# Design review: a minibinder against an Elusimicrobiota thioesterase

Target, a thioesterase from unclassified Elusimicrobiota: MAVSKVFEYEQKVKPEEIDGLGHVNNQVYLEWFMQAATAHSEAVGWDIQKLLAMGEGWVVRRHEIDYLLPVLPGETIKMRTWIETAEKASSERQYEIYRLSDGRKACCGKSVWVWINYKTGRPARIPEPVLQAFTAWEPSGETGPKPSRP

Starting minibinder, 92 residues: GAAEAAAARHAIDRELRGGTPVRLTPDGPPLSETRQRYRSETPFYTVVAIAEFDPARGRYAITRVRFRYGFLDDPESAAFNIREQQRRYERR

Predicted structure:
Amino acid sequence: MAVSKVFEYEQKVKPEEIDGLGHVNNQVYLEWFMQAATAHSEAVGWDIQKLLAMGEGWVVRRHEIDYLLPVLPGETIKMRTWIETAEKASSERQYEIYRLSDGRKACCGKSVWVWINYKTGRPARIPEPVLQAFTAWEPSGETGPKPSRP
Amino acid sequence: GAAEAAAARHAIDRELRGGTPVRLTPDGPPLSETRQRYRSETPFYTVVAIAEFDPARGRYAITRVRFRYGFLDDPESAAFNIREQQRRYERR
Repeated sequence: MAVSKVFEYEQKVKPEEIDGLGHVNNQVYLEWFMQAATAHSEAVGWDIQKLLAMGEGWVVRRHEIDYLLPVLPGETIKMRTWIETAEKASSERQYEIYRLSDGRKACCGKSVWVWINYKTGRPARIPEPVLQAFTAWEPSGETGPKPSRP
Repeated sequence: GAAEAAAARHAIDRELRGGTPVRLTPDGPPLSETRQRYRSETPFYTVVAIAEFDPARGRYAITRVRFRYGFLDDPESAAFNIREQQRRYERR
């Protein structure tokens, strides 16, 4: 069983996200991954201001991205993300992106996040309250990004 | 060949446009007649990309990218990665 349940939302593609080849620029998918991870952390109660005040938080060690189908102008995508595993200082987050127009998966990937003491730059054990916030969180109508609330 | 390699490098350079441009080079022999792995290293991260021939478009495209940030192996890399991620978060 994954560490967290699925955090998901819908998002319309912005015109500036389309490149000269007429589809979403591949770099935009990485930005979408980062936005999704951030929104999920905010939904569970651990936003960036709280992490900065604590002096510890997440950094990405690795991304892996598979580009399966192009996303086109005017499309709406569904983002799905969850924490699959977490141990000591590390966690693995999974991502899936679907096109709403045909329900097909356009992109998937994963990232390895490491909990870091921001002052020292060294890994530290993920605090239990942080882990519990993700494991206890339930997808409801009361959380998630404003425009794409399920 | 050379055209396919140039197309793959151009695609990954566009994917990294928001940062320092990187030079992709072939990373070992072709994986198949239609698949080639490329690699680039910078002081702060390593990029590995797979280029595959797309018969529907008649050209090569990037189908997989892996970024690895070097923050654990070097204090300067760790500082860069923390700042980079904070910058991305603040632009949200």

The site centers on the target strand from Trp58 to Tyr67, which presents basic Arg61 and Arg62, then acidic Glu64 and Asp66. Binder residues 62 to 69 pair with it through backbone hydrogen bonds, while the binder's second helix and tail reach target Val59, Val60, Ile48 and Thr38.

All structures and binding effects described here are computed, not measured in a laboratory. Each step modifies the incumbent, the best design so far.

## 1. Leu16→Met

Leu16, in the binder's first strand, has no steady target contact. Leu16→Met has a neutral predicted influence on binding and is not kept. Methionine finds no partner either, which probably explains the tie, although binder Arg57 gains a hydrogen bond to target His23.

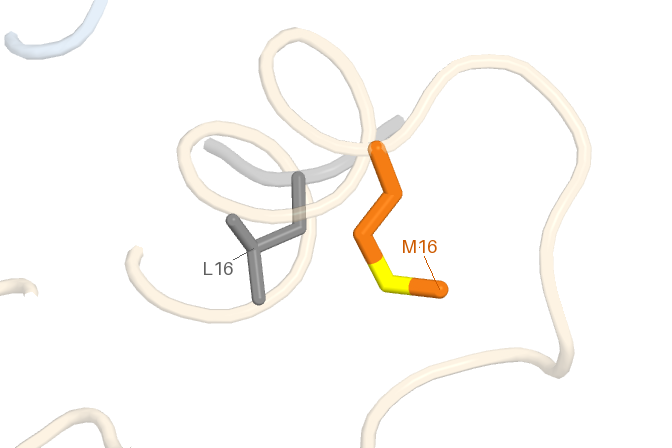
Leu16→Met, with the old binder laid onto the new pose, the old side chain gray and the new one orange; target residues, blue elsewhere, are too distant to draw. Dashes in these pictures mark polar contacts in a single prediction; a bond that most other predictions lack is treated as absent in the text.

## 2. Ala78→Val

Ala78, in the binder's second helix, grazes target Gly121. Relative to the incumbent, Ala78→Val seems to leave modelled complex formation unaffected, so alanine stays. Valine packs against target Ile116 and Gly121, but binder Phe71 and Leu72 lose some packing, perhaps cancelling the gain.

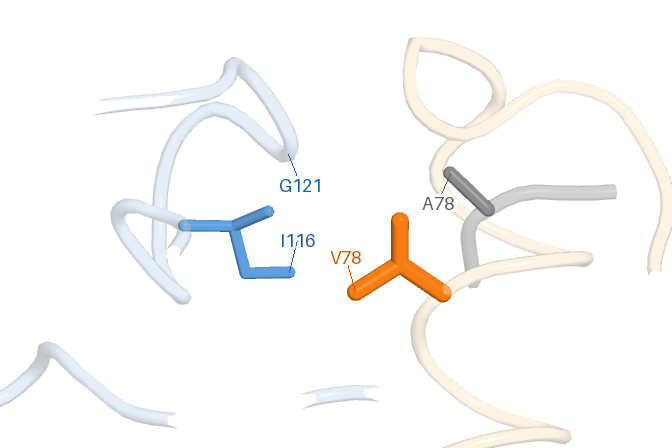
Ala78→Val beside target Ile116 and Gly121.

## 3. Asp73→Gln

Binder loop residue Asp73 only brushes target Arg61. Given Asp73→Gln, the binder is expected to bind no differently, and the incumbent stands. Glutamine makes no lasting contact, suggesting that the aspartate contributes little.

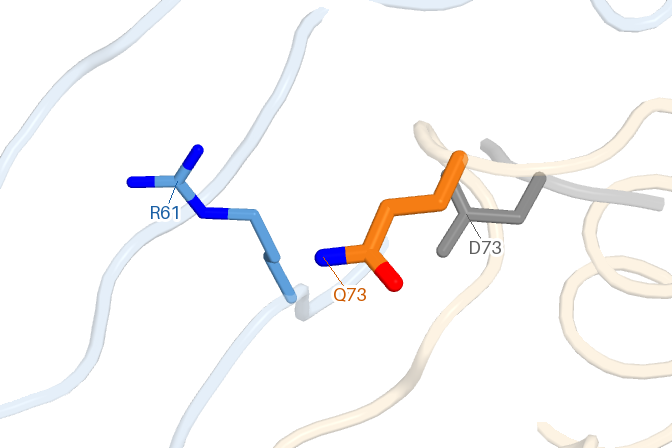
Asp73→Gln near target Arg61.

## 4. Arg14→Lys, Thr63→Phe and Phe67→Gln

Binder Arg14 forms a salt bridge with target Asp19. In the pairing strand, Thr63 bonds to the backbone of target Tyr67, and Phe67 to that of target His63, with its ring against target Leu30 and His63. With these replacements, predicted binding gets far worse, and they are dropped. No reliable pose emerges. Losing the hydrophobic ring at 67 is a plausible cause, but no replacement is isolated.

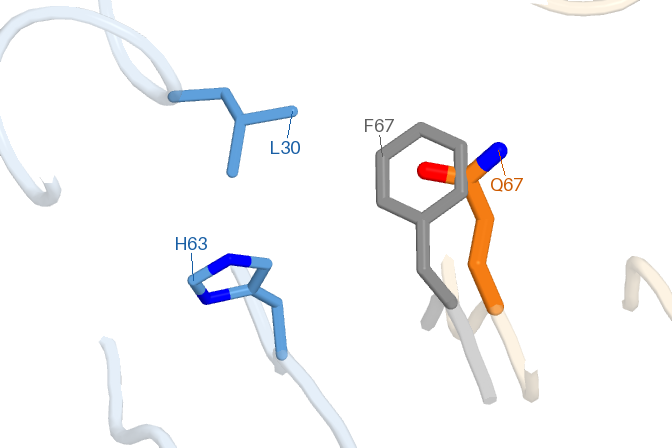
Phe67→Gln, laid onto the earlier design's pose, with target Leu30 and His63.

## 5. Glu15→Asp, Arg64→Leu and Arg66→Gln

Binder Glu15 hydrogen-bonds to target Asn26. Binder Arg64 forms salt bridges with target Glu64 and Asp66, and binder Arg66 also pairs with that glutamate. In the prediction, the set appears to compromise binding severely and is discarded. The binder cannot be placed with confidence, possibly because it no longer offers positive charge to this acidic patch.

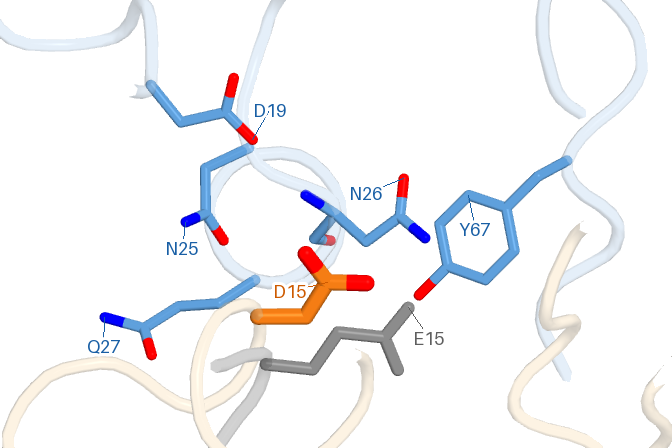
Glu15→Asp, laid onto the earlier design's pose, near target Asp19, Asn26 and Gln27.

## 6. Arg64→Lys, Tyr69→Gln and Tyr89→His

Binder Arg64 faces the acidic patch, Tyr69 covers target Val60 and Arg61 while bonding to the latter's backbone, and Tyr89 rests on target Ile48. These replacements strongly disfavor modelled binding and are not kept. There is no trustworthy pose to inspect. Lysine preserves the charge, so suspicion falls more on the lost tyrosines.

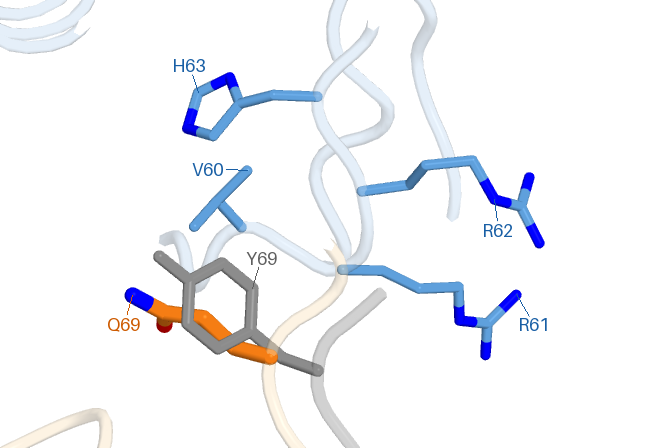
Tyr69→Gln with target Val60, Arg61, Arg62 and His63.

## 7. Arg68→Glu

Arg68, in the binder's pairing strand, sits close to target Arg61 and Arg62, which share its charge. Relative to the incumbent, Arg68→Glu seems to favor predicted complex formation, and it is carried forward. Glutamate forms a salt bridge with target Arg62, so the likely reason is that attraction replaces repulsion.

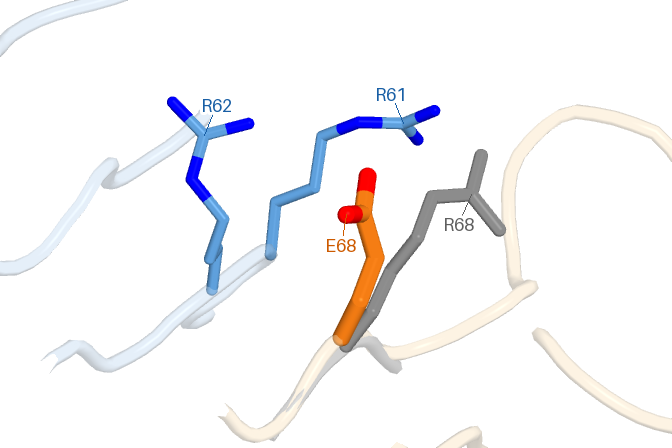
Arg68→Glu opposite target Arg61 and Arg62.

## 8. Arg64→Tyr and Gln86→Tyr

Binder Arg64 pairs with target Glu64 and Asp66, while Gln86, in the second helix, just reaches target Leu52 and Tyr118. Given both tyrosines, the binder is predicted to bind about as well, and neither is kept. Tyr64 lies against target Glu64 and hydrogen-bonds to it; Tyr86 meets target Ile48 and bonds to the backbone of target Trp58. These contacts may offset the lost salt bridges.

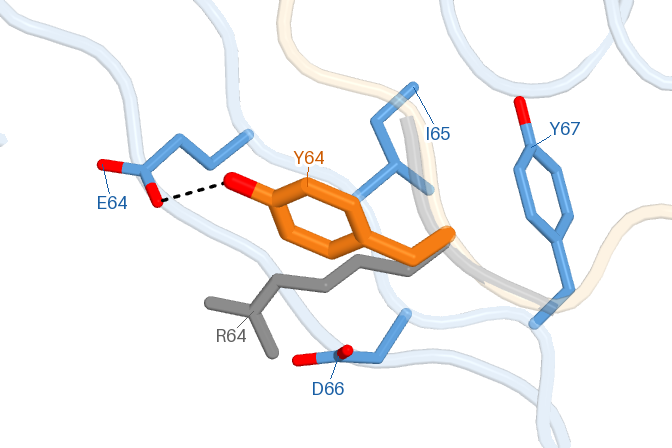
Arg64→Tyr with target Glu64, Ile65, Asp66 and Tyr67.

## 9. Glu15→Lys, Arg66→Glu and Tyr89→Glu

Binder Glu15 touches target Asn26, Arg66 lies across target Arg62 and Glu64, and Tyr89 meets target Thr38 and Ile48. With these replacements, computed binding stays where it was, as does the incumbent. Glu66 gains a salt bridge to target Arg62, but Lys15 has no steady partner and Glu89 approaches the like charge of target Glu42. Gains and losses plausibly balance.

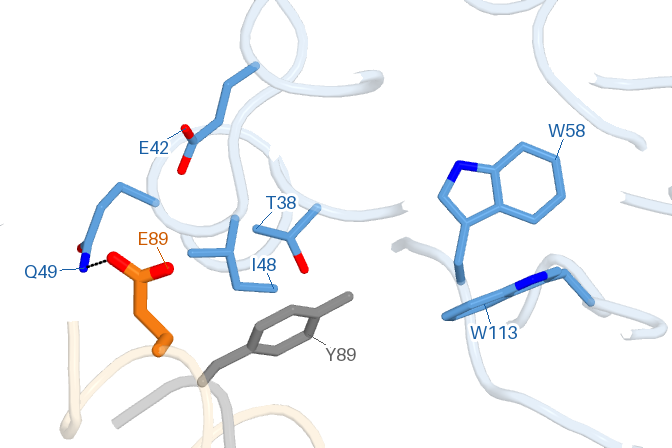
Tyr89→Glu near target Thr38, Glu42 and Ile48.

## 10. Val65→Leu

Binder Val65 pairs with the backbone of target Ile65 and leans on target Tyr67. Val65→Leu appears neutral for predicted binding and is not adopted. Leucine keeps both contacts, so its extra carbon seems to add little.

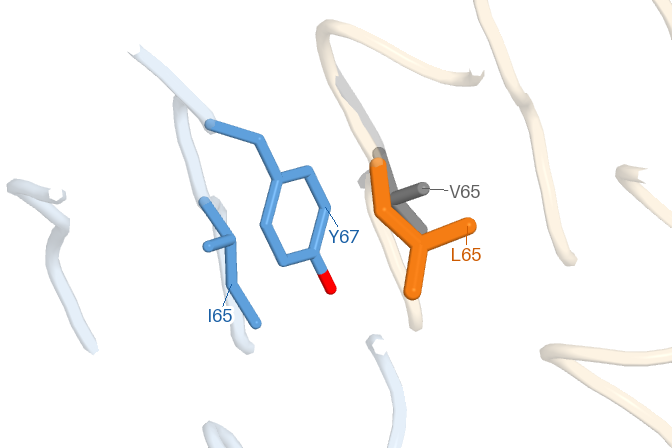
Val65→Leu with target Ile65 and Tyr67.

## 11. Tyr69→Glu and Leu72→Arg

Binder Tyr69 covers target Val60 and Arg61, and Leu72, in the following loop, touches target Arg61 and Pro123. The pair strongly disfavors predicted binding and is dropped. No dependable pose results. Charged groups probably suit this packing poorly, and both variants lacking Tyr69 fare badly, though neither changes it alone.

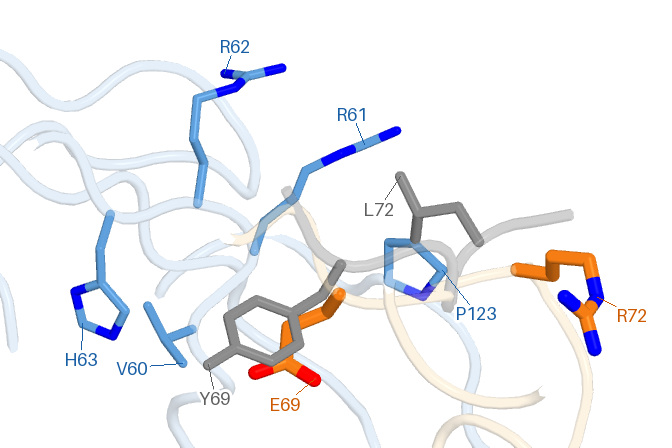
Tyr69→Glu and Leu72→Arg near target Val60, Arg61 and Pro123.

## 12. Phe67→Ile and Arg88→Phe

In the incumbent, Phe67 holds a backbone hydrogen bond to target His63, and Arg88, in the second helix, skims target Leu30, Glu31 and Met34. The pair seems to favor modelled complex formation, and the variant becomes the incumbent. Ile67 preserves the backbone bond, Phe88 packs against target Met34 and Gln35, and binder Arg92 gains a salt bridge to target Glu42. An aromatic ring against methionine may help, but the replacements are not tested separately.

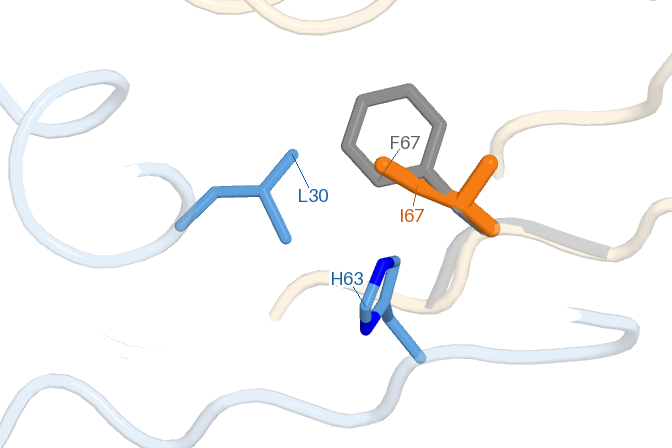
Phe67→Ile with target Leu30 and His63.

## 13. Gln85→Leu and Tyr89→Arg

Binder Gln85 contacts target Val59 and Val60, bonding to the latter's backbone; Tyr89 meets target Thr38 and Ile48. Given these helix replacements, the binder is expected to bind no differently, so they are set aside. Leu85 settles against target Ile48 and Trp113, and Arg89 against target Ile48 and Gln49. New hydrophobic packing may compensate for the lost hydrogen bond.

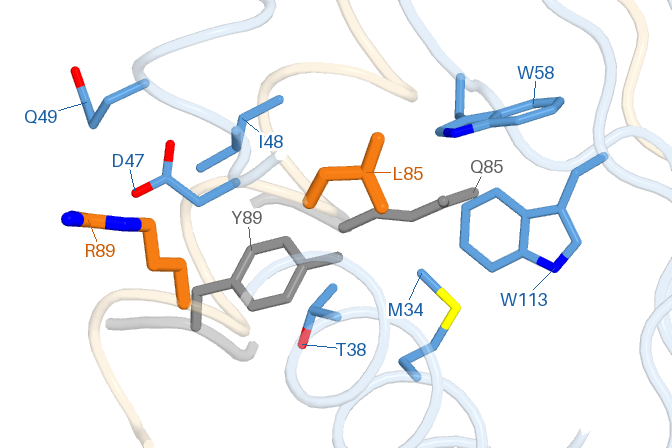
Gln85→Leu and Tyr89→Arg, with the old binder laid onto the new pose, near target Ile48, Gln49 and Trp113.

## 14. Phe71→Asp

Binder loop residue Phe71 packs against the target in the starting design but has no steady contact in the incumbent. With Phe71→Asp, predicted binding gets better, and the replacement is kept. Aspartate only grazes target Arg61, while binder Asn81 takes over contacts with target Val59 and Val60 from binder Gln85. Negative charge near the target arginines may help, but the contacts do not clearly explain the gain.

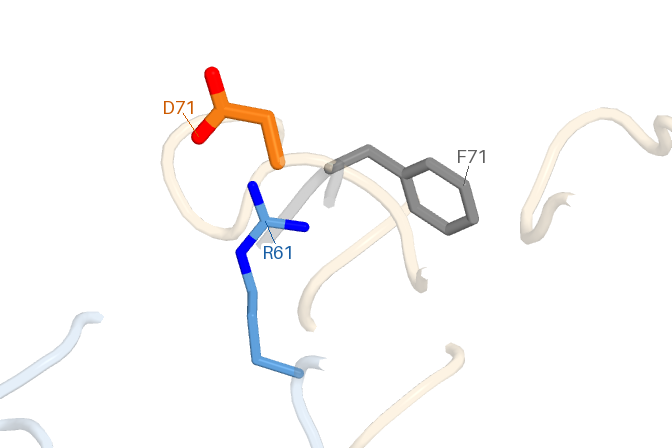
Phe71→Asp near target Arg61.

## 15. Ile62→Gly, Gly70→Glu and Tyr89→Trp

Binder Ile62 rests on target Tyr67, Gly70 bonds through its backbone to target Arg61, and Tyr89 touches target Ile48 and Leu52. The set appears to compromise computed binding severely and is discarded. Gly62 hardly reaches the target tyrosine and Glu70 has no steady contact, while Trp89 packs against target Thr38 and Ile48. Glycine may loosen the pairing strand, and glutamate may strain a loop suited to glycine.

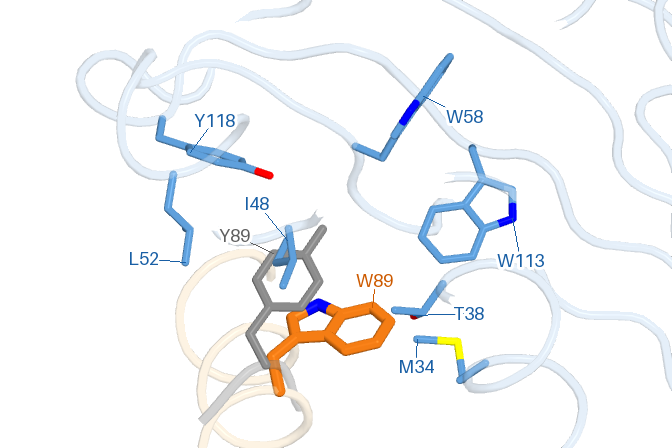
Tyr89→Trp near target Thr38, Ile48 and Leu52.

## 16. Ile62→Leu and Tyr89→Gln

Binder Ile62 again starts on target Tyr67, and Tyr89 on target Ile48 and Leu52. These replacements have a neutral influence on predicted binding and are not kept. Leu62 contacts target Tyr67 and Asn26; Gln89 touches target Ile48 and hydrogen-bonds to target Thr38. Each apparently preserves enough of the original packing.

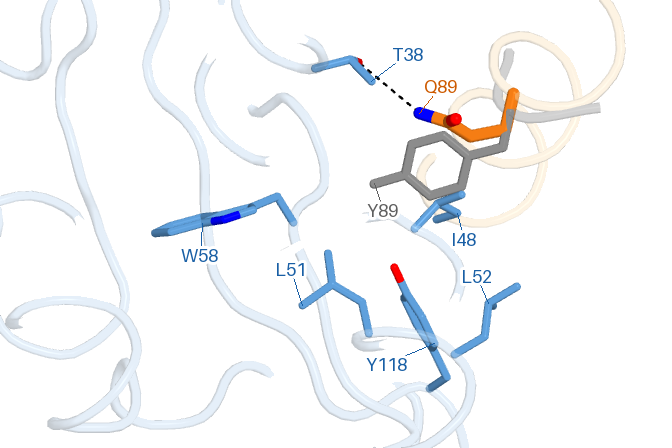
Tyr89→Gln near target Thr38, Ile48 and Leu52.

## 17. Arg14→Lys, Arg17→Pro and Arg92→Gln

In the incumbent, Arg14 has no steady contact and Arg17 brushes target Gln27. The terminal Arg92 touches target Thr38 and Ile48 and forms a salt bridge with target Glu42. The set seems to favor modelled complex formation and is carried forward. Pro17 packs against target Leu30 and Met34, Gln92 hydrogen-bonds to target Gln35, and Lys14 lightly touches target Asn25 to Gln27. The backbones of binder Glu15 and Ile62 gain bonds to target Gln27 and Asn26, respectively. Proline's nonpolar ring plausibly suits this helix face, though credit belongs to the group.

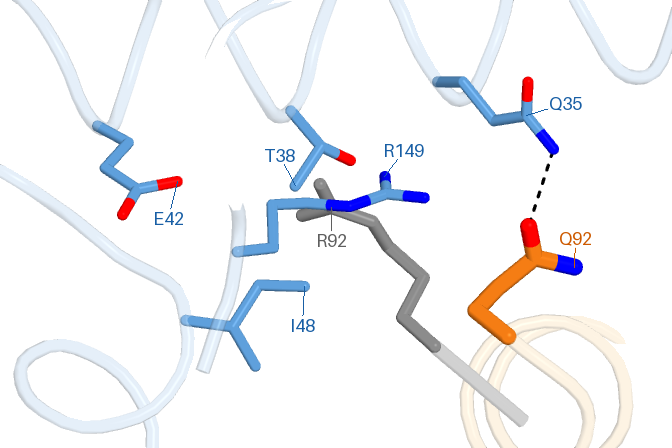
Arg92→Gln near target Gln35, Thr38 and Glu42.

## The resulting design and what the target wants

The best design overall: GAAEAAAARHAIDKELPGGTPVRLTPDGPPLSETRQRYRSETPFYTVVAIAEFDPARGRYAITRVRIEYGDLDDPESAAFNIREQQRFYERQ

It carries Arg14→Lys, Arg17→Pro, Phe67→Ile, Arg68→Glu, Phe71→Asp, Arg88→Phe and Arg92→Gln. Its modelled interface is confident, and its predicted binding is far better than the starting design's.

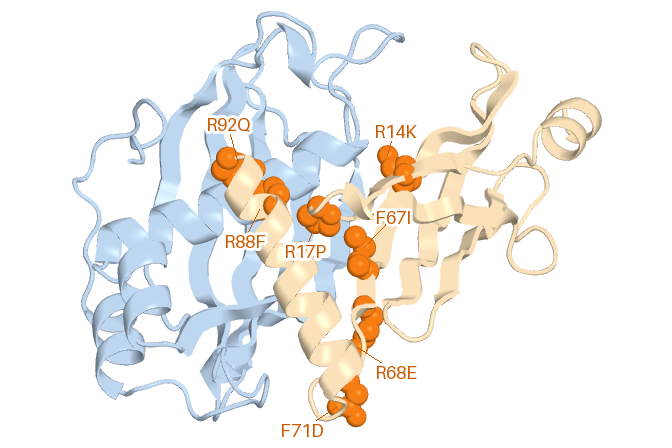
The final complex, with the target pale blue, the binder pale orange and side chains that differ from the start as orange spheres.

The predictions favor a binder strand whose backbone at positions 63, 65, 67 and 69 pairs with the target strand. They favor acidic residues at binder 68 and 71, near target Arg61 and Arg62, the only gains traced to single replacements. Opposite target Glu64 and Asp66, binder 64 seems suited to a positive or hydrogen-bonding side chain.

Around the strand, the favored designs supply nonpolar packing: aliphatic residues at binder 62 and 65 against target Tyr67, a hydrophobic residue at 67, Tyr69 and Leu72 beside target Arg61, and Pro17 and Phe88 against target Met34. Binder 85 and 89 accept more varied chemistry.

The predictions argue against arginine at binder 68. On evidence from combined replacements only, they also caution against glycine at 62, glutamine at 67, replacing Tyr69, charging 70 or 72, and removing the positive charges at 64 and 66 together.